Side-chain preferences of an antibody Fv directed against an ECF-type sigma factor

The target was an ECF-type sigma factor from Sphingomonadaceae, or possibly one domain of it. The site lay mostly on helices and mixed hydrophobic with charged side chains.

Target sequence: MNDSHDPALLERLEDALLRLPRIQRDIFLAVRLDALSYGEIAERTGLTKRQVERLFAKALGNFSRNLRDPLRQRWRRWLR

Starting Fv: VH: QVQLQESGPGLVKPSETLSLTCTVSGFGMLLREWHWVRQAPGKGLEWLGVILSRGRTNYNTPFTSRLTISVDTSKNQFSLKLSSVTAADTAVYYCARFEFGSLEHWGQGTLVTVSS VL: EIVLTQSPDFQSVTPKEKVTITCRASQSVSNYLHWYQQKPDQSPKLLIKHATVRMSGIPSRFSGSGSGTDFTLTINSLEAEDAATYYCQQIYSDIFTFGQGTKLEIK

Predicted structure:
Amino acid sequence: MNDSHDPALLERLEDALLRLPRIQRDIFLAVRLDALSYGEIAERTGLTKRQVERLFAKALGNFSRNLRDPLRQRWRRWLR
Amino acid sequence: QVQLQESGPGLVKPSETLSLTCTVSGFGMLLREWHWVRQAPGKGLEWLGVILSRGRTNYNTPFTSRLTISVDTSKNQFSLKLSSVTAADTAVYYCARFEFGSLEHWGQGTLVTVSS
Amino acid sequence: EIVLTQSPDFQSVTPKEKVTITCRASQSVSNYLHWYQQKPDQSPKLLIKHATVRMSGIPSRFSGSGSGTDFTLTINSLEAEDAATYYCQQIYSDIFTFGQGTKLEIK
């Protein structure tokens, strides 16, 4: 069963993602929700594949941290 | 592939509320940012505002008192309401999806005329 | 509010010539500046994002440069199909703004 039907869990996941820097959040969503390859993401961003891989790894680490510490992160400006 | 289409009345009377809906097809409403932009005839593009995945909004300063953007994920739609319209609100209204730092997907636009 | 001022407002251009359009921001927007093309009765089309990144499918004659407050869109060998209005947009601020537009016509 898809965990997206649990409103409390979905809200926690959304908060953790919204607390990522924008480029990290965009790459995370592209990989996980849009199923884009690193090459496709590199093409759309002007980054190298290696830069995309590095940013995705940072996104995973920051996402995990945000899930563990929901009160730690200051609100980020969502447009940047 | 994401597609966006605006719909709503093409004619609105002065002082009434302009109401438009953007229907999104394909995947991608979850955790996405949905924008409205308009363009008066013969004029430039004007950003109106955005709604975030959890329903938070941000509106361009001149519209903060008149504009409401909302989302209904069960219908794959987000909407615009602009109250107390005048002839100055006559424009083509576009919906758009923000991704990778830009407005990459746009609807075809719909003309709304404010006239008696 | 971050104001974007484009130059020129209008230009009539002969095919094959080089065209330069500038966009100046009232304050630094870093590289958070995009260029759009809009042909009559069409929605805007993203050409260049982040000042220099040409979108997939955009001809190589289009290029973007600049950062901070001064940005340039260049069309190296203008084609008849490039007759359109061009807009810069900043997304550095939480409130997006567009330049007033530059209309290019073919002589």

All structures were predicted, and all changes in binding were computed from them rather than measured. Binder residues are marked HC (heavy chain) or LC (light chain), and unmarked residues belong to the target. Numbering is sequential along each chain, and the starting Fv served as the first running best.

Step 1 combined HC V50I with LC Y32D, replacing side chains that rested against Trp78 and Arg80, respectively. The variant was predicted to perform on par with the running best and was set aside. Neither new residue held a steady contact, suggesting that the original contacts contributed little.

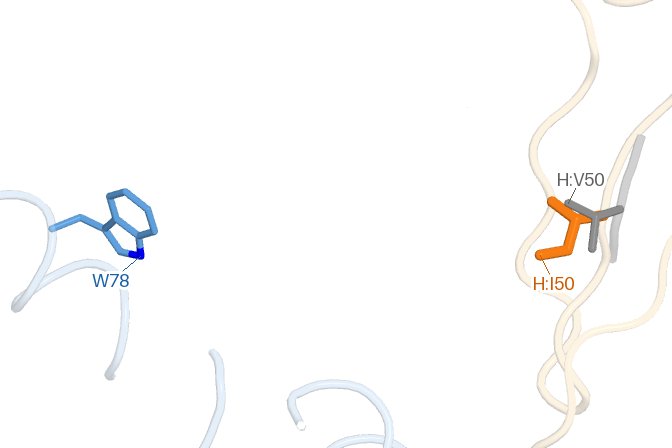
HC V50I near target Trp78, with the old side chain in gray, the new one in orange and the target in blue. Throughout, dashed lines are the polar contacts of just the one model drawn; the text counts only contacts that most of the models share.

Step 2 made LC V53F in CDR-L2, where valine grazed Thr45 and Gly46. This binder was expected to stick about as well as the running best and was not kept. The larger ring lay against Arg44, Thr45 and Gly46, while LC Tyr92 lost contact with Arg80, perhaps offsetting any gain.

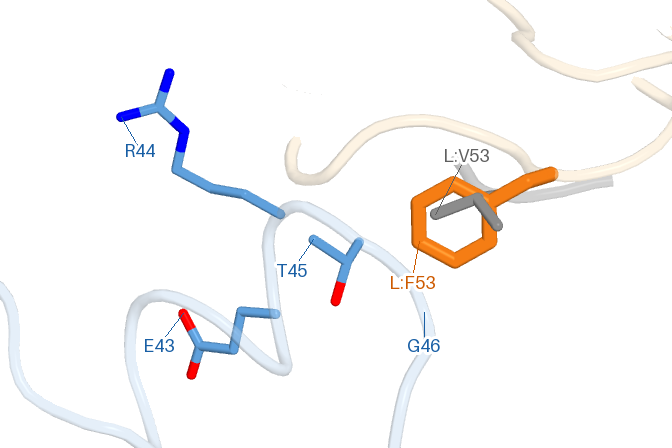
LC V53F beside target Glu43, Arg44, Thr45 and Gly46.

Step 3 made HC E33Y in CDR-H1, removing salt bridges to Arg22 and Arg25. The prediction placed it above the running best, and it was carried forward. Tyrosine packed against Arg22, Trp78 and Leu79 and hydrogen-bonded to the Trp78 backbone, which apparently outweighed the lost charge pairing.

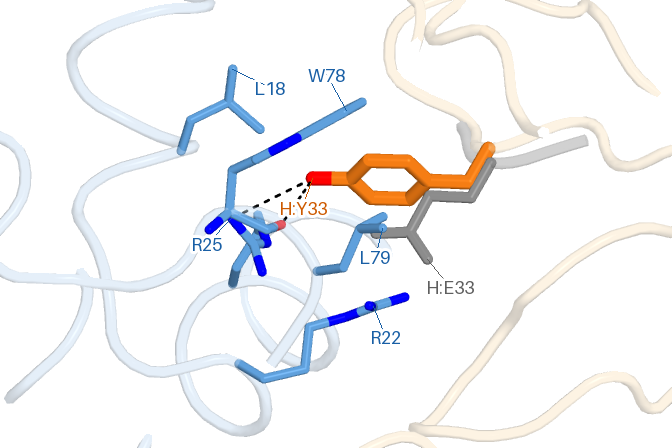
HC E33Y among target Arg22, Arg25, Trp78 and Leu79.

Step 4 combined HC L52R, LC I91H and LC S93N. The leucine had touched Leu18, while the isoleucine and serine only brushed Arg80 and Arg77, respectively. The set produced roughly equivalent predicted binding and was dropped. Arginine reached Leu18 and Trp78, histidine met Arg80 and hydrogen-bonded to the Leu79 backbone, and asparagine stayed marginal. The extra contacts brought no evident benefit.

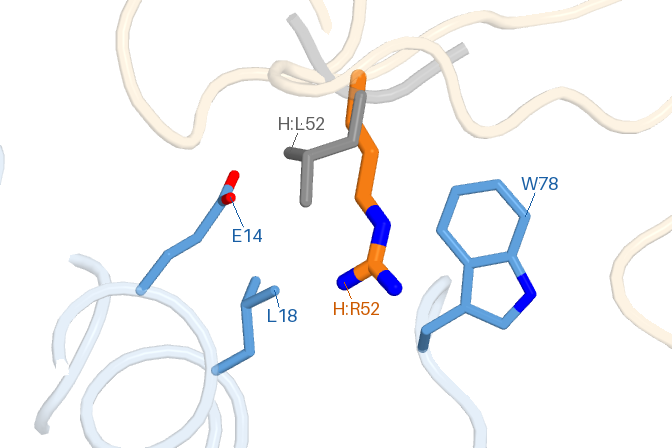
HC L52R near target Glu14, Leu18 and Trp78.

Step 5 repeated LC V53F, with the valine now lacking any steady contact. The model estimated little change in binding, and valine was retained. The ring again covered Thr45 and Gly46, which seemed insufficient by itself.

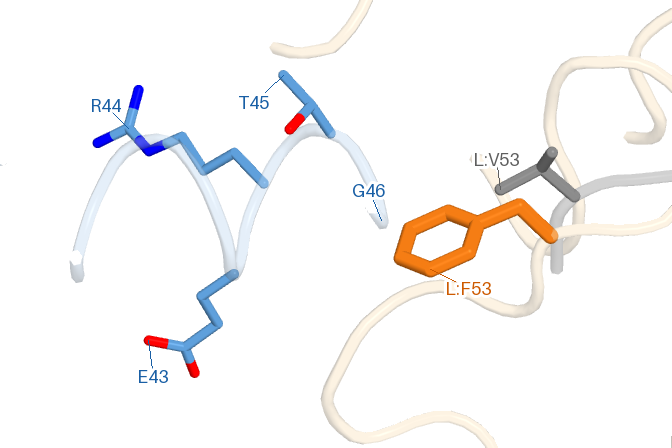
LC V53F alongside target residues Glu43 to Gly46.

Step 6 made LC Y32E in CDR-L1, where tyrosine leaned on Arg80. Relative to the running best, which was retained, the variant probably bound the same in the model. Glutamate formed a salt bridge with Arg80, apparently an even trade for the aromatic packing.

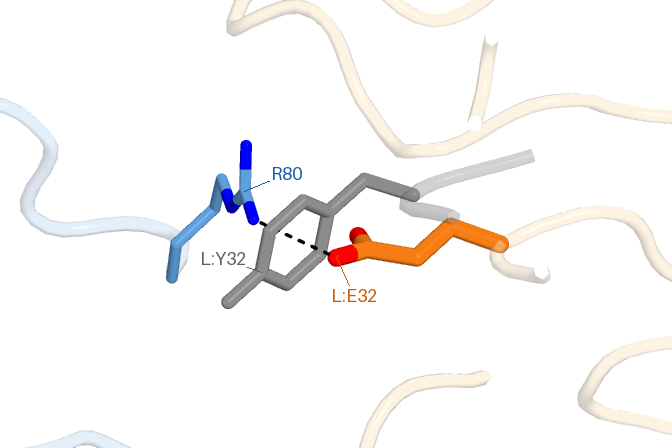
LC Y32E beside target Arg80.

Step 7 combined HC Y33E, HC S53P and HC E104D. The tyrosine had engaged Arg22, Trp78 and Leu79, the serine had no steady partner, and the glutamate had paired with Arg44. The variant was predicted to outperform the running best, and all three mutations were kept. HC Glu33 regained its bridges to Arg22 and Arg25, HC Pro53 met Leu18, and HC Asp104 only skimmed Arg44. Nearby, CDR-H1 gained contacts with Leu18, Leu29 and Leu33. Proline may have stiffened CDR-H2 against a hydrophobic surface, but its contribution was not isolated.

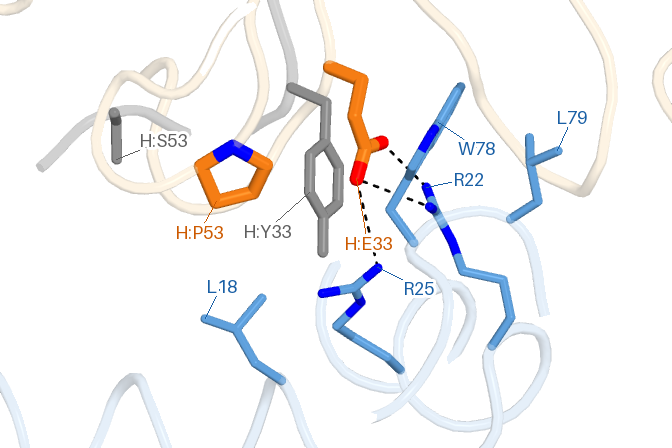
HC Y33E and HC S53P with target Leu18, Arg22, Arg25, Trp78 and Leu79.

Step 8 made HC P53L, replacing the proline that lay against Leu18. This binder was expected to stick far worse than the running best and was rejected. It could not be placed reliably on the target, so its contacts were unknown. Proline's compact shape or backbone restraint may have mattered more than hydrophobicity.

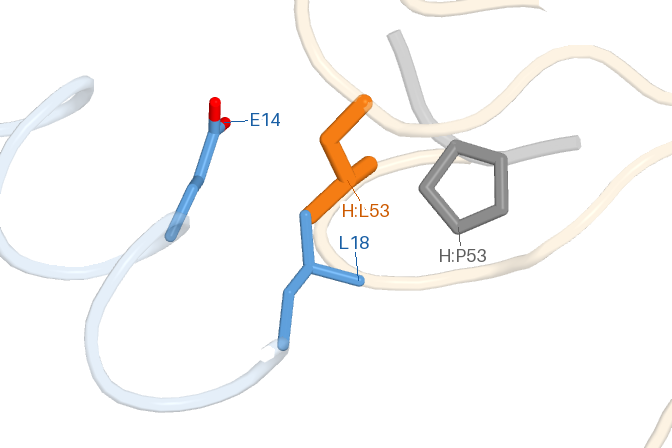
HC P53L near target Glu14 and Leu18.

Step 9 paired HC R32Y with LC V53F. The arginine had touched Leu29 and formed a salt bridge with Asp34, while the valine grazed Thr45 and Gly46. The computation placed the pair above the running best, and both were carried forward. Tyrosine kept the Leu29 contact, phenylalanine covered Arg44 to Gly46, and HC Phe100 gained Ile23, although HC Glu33 lost Arg25. The earlier neutrality of LC V53F hinted at a role for the tyrosine, but the two may have acted together.

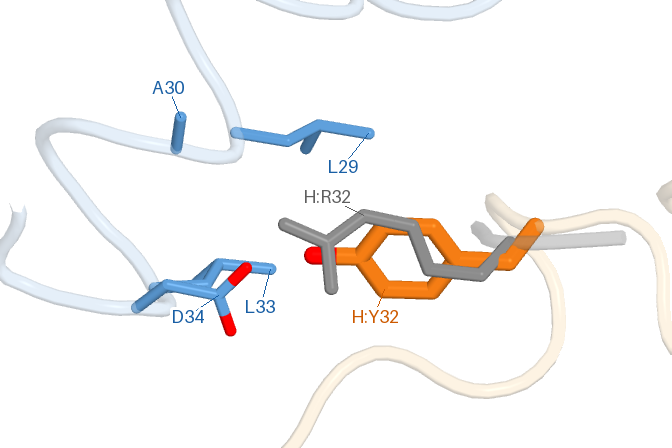
HC R32Y among target Leu29, Ala30, Leu33 and Asp34.

Step 10 made HC F98D in CDR-H3, where the ring rested on Arg22. It produced looser predicted binding than the running best and was discarded. Aspartate formed a salt bridge with Arg22, but the Fv sat differently on the target, suggesting that the ring had supported the original arrangement.

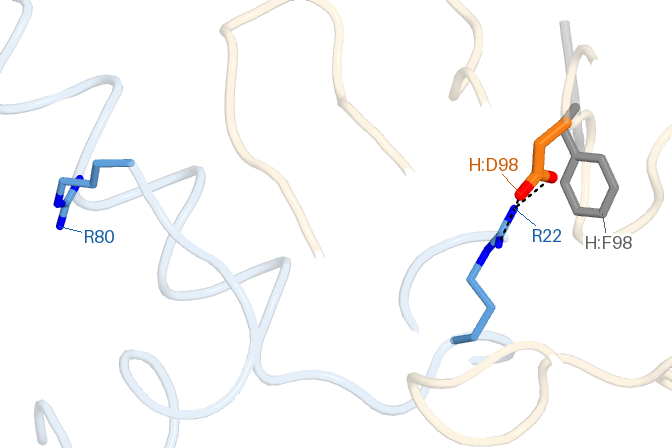
HC F98D near target Arg22 and Arg80.

Step 11 made HC D104E, restoring the starting residue where aspartate scarcely reached Arg44. The model estimated that it boosted binding, and it was kept. Glutamate made equally faint contact with Arg44, so the contacts did not explain the gain.

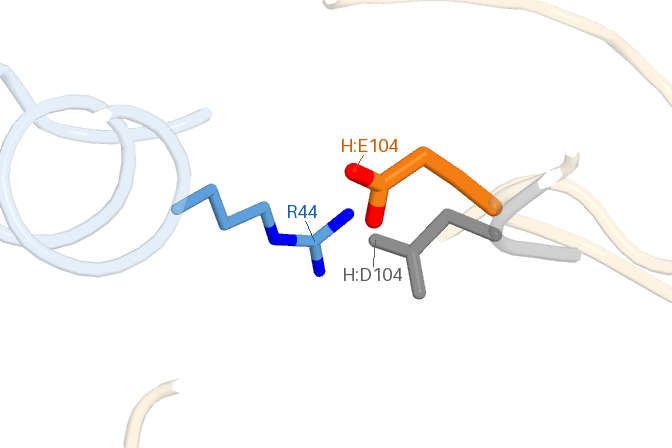
HC D104E beside target Arg44.

Step 12 made HC R54F in CDR-H2, where arginine paired with Asp15 and lay along Leu18. By the model's estimate it probably bound far worse than the running best, and arginine was retained. Phenylalanine touched Glu14 and Leu18, but the salt bridge disappeared along with some CDR-H1 packing. A nonpolar ring apparently could not replace a positive charge beside these acidic residues.

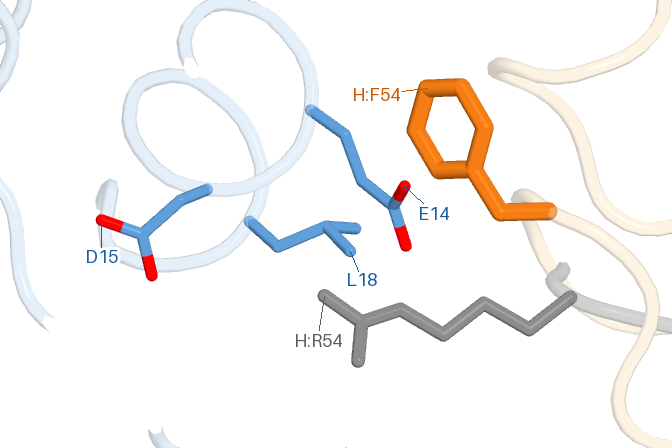
HC R54F with target Glu14, Asp15 and Leu18.

Step 13 made HC E33D, shortening the side chain paired with Arg22. The variant performed better than the running best in the prediction and replaced it. Aspartate kept the same salt bridge, leaving the cause unclear. Since tyrosine had also outranked glutamate in an earlier background, glutamate may simply have fitted this position less well.

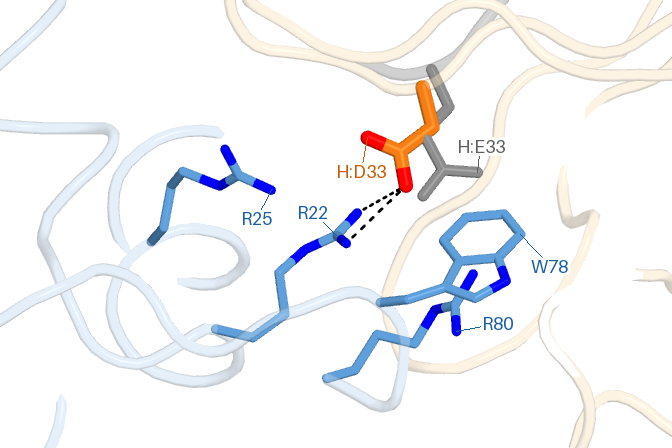
HC E33D with target Arg22, Arg25, Trp78 and Arg80.

Step 14 made HC R56K, where arginine had no stable partner on the target. This binder was expected to stick about as well as the running best and was not adopted. Lysine also found no partner, consistent with a position outside the interface.

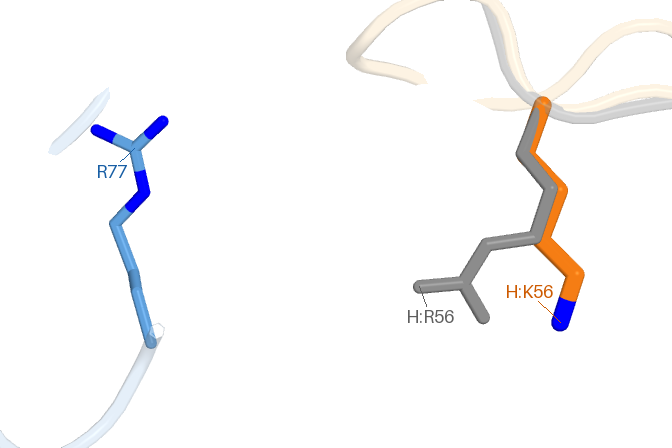
HC R56K shown with target Arg77.

Step 15 combined LC Y32M, LC D94F and LC F96Q, at positions that by then lacked steady target contacts. The prediction placed the variant level with the running best, which stood. None of the replacements engaged the target, suggesting that these parts of CDR-L1 and CDR-L3 contributed little.

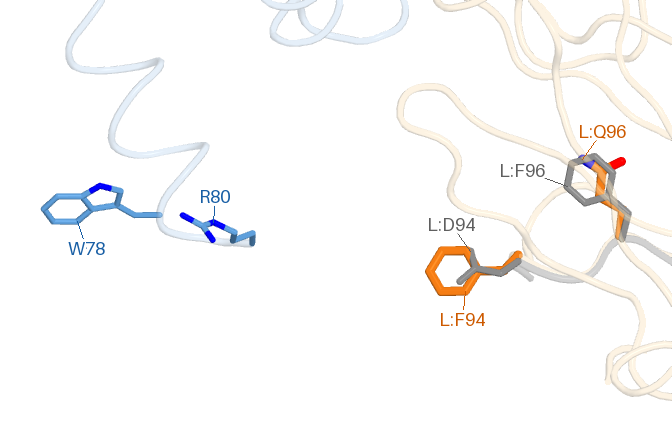
LC D94F and LC F96Q shown with target Trp78 and Arg80.

Step 16 made HC R97Y in CDR-H3, where arginine formed a salt bridge with Asp34. It produced far looser predicted binding than the running best and was rejected. Tyrosine made no lasting contact, and new interactions by HC Phe98 and HC Glu99 did not compensate. The positive charge facing Asp34 was probably important.

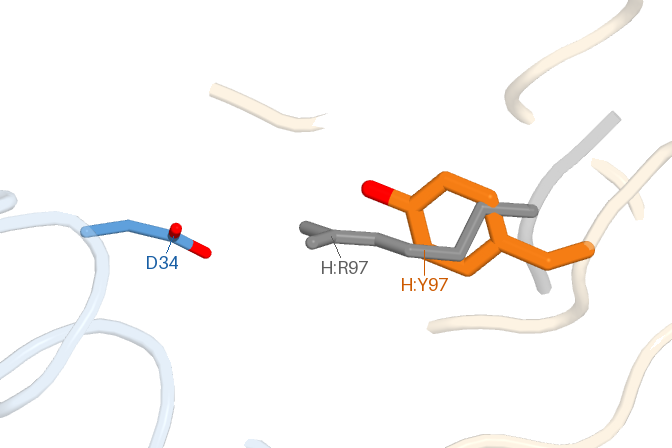
HC R97Y near target Asp34.

Step 17 made HC F98E, at a ring that now only brushed Arg22. The model estimated that it greatly diminished binding, and phenylalanine stayed. Like aspartate before it, glutamate paired with Arg22 yet ranked lower. The ring may have shaped CDR-H3, or burying a carboxylate here may have cost more than the salt bridge returned.

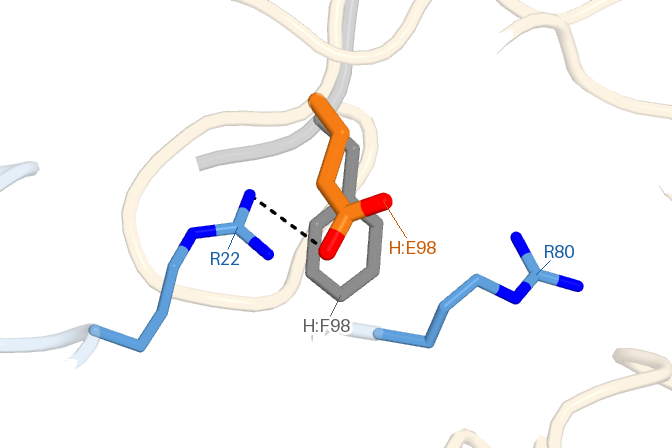
HC F98E near target Arg22 and Arg80.

Step 18 combined HC L31A, HC D33E and HC N58D. The leucine had nestled among Glu14, Leu17, Leu18 and Leu29, the aspartate had paired with Arg22, and the asparagine had no steady contact. Relative to the running best, the variant was predicted to bind worse and was dropped. Alanine packed only against Leu17, with a backbone hydrogen bond to Glu14. HC Glu33 kept the Arg22 bridge and touched Trp78, while HC Asp58 remained free. Lost hydrophobic packing and the reversal of step 13 could both have contributed.

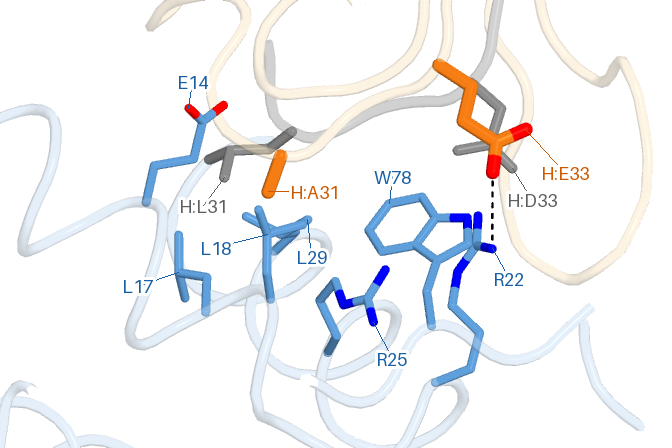
HC L31A and HC D33E with target Glu14, Leu17, Leu18, Arg22, Leu29 and Trp78.

The best design overall came from step 13 and was predicted to bind far better than the start, with a confidently modelled interface. It differed from the start by HC R32Y, HC E33D, HC S53P and LC V53F.

Final Fv: VH: QVQLQESGPGLVKPSETLSLTCTVSGFGMLLYDWHWVRQAPGKGLEWLGVILPRGRTNYNTPFTSRLTISVDTSKNQFSLKLSSVTAADTAVYYCARFEFGSLEHWGQGTLVTVSS VL: EIVLTQSPDFQSVTPKEKVTITCRASQSVSNYLHWYQQKPDQSPKLLIKHATFRMSGIPSRFSGSGSGTDFTLTINSLEAEDAATYYCQQIYSDIFTFGQGTKLEIK

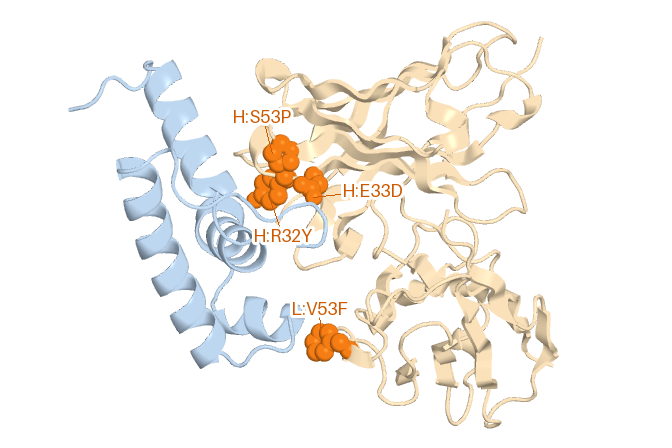
The final complex, with the target in pale blue, the binder in pale orange and the side chains that differ from the start as orange spheres.

The predictions favored an interface carried mainly by the heavy chain, with nonpolar packing supported by specific charge pairs. HC Leu31, HC Tyr32 and the compact HC Pro53 covered the target's Leu17, Leu18, Leu29 and Leu33. HC Phe100, which was never varied, sat among Ile23, Asp26, Ile27, Ala30, Ile41 and Thr45. Arginine was preferred to the aromatic residues tried at HC 54 and HC 97, facing Asp15 and Asp34, and aspartate was preferred to glutamate at HC 33, facing Arg22. The light chain was more tolerant, with LC Lys49 and LC Phe53 meeting the stretch from Arg44 to Gly46. The model disfavored leucine at HC 53, aromatic replacement of either paired arginine, and acidic residues in place of HC Phe98, even though these formed a new salt bridge. Less certainly, it also disfavored shortening HC Leu31.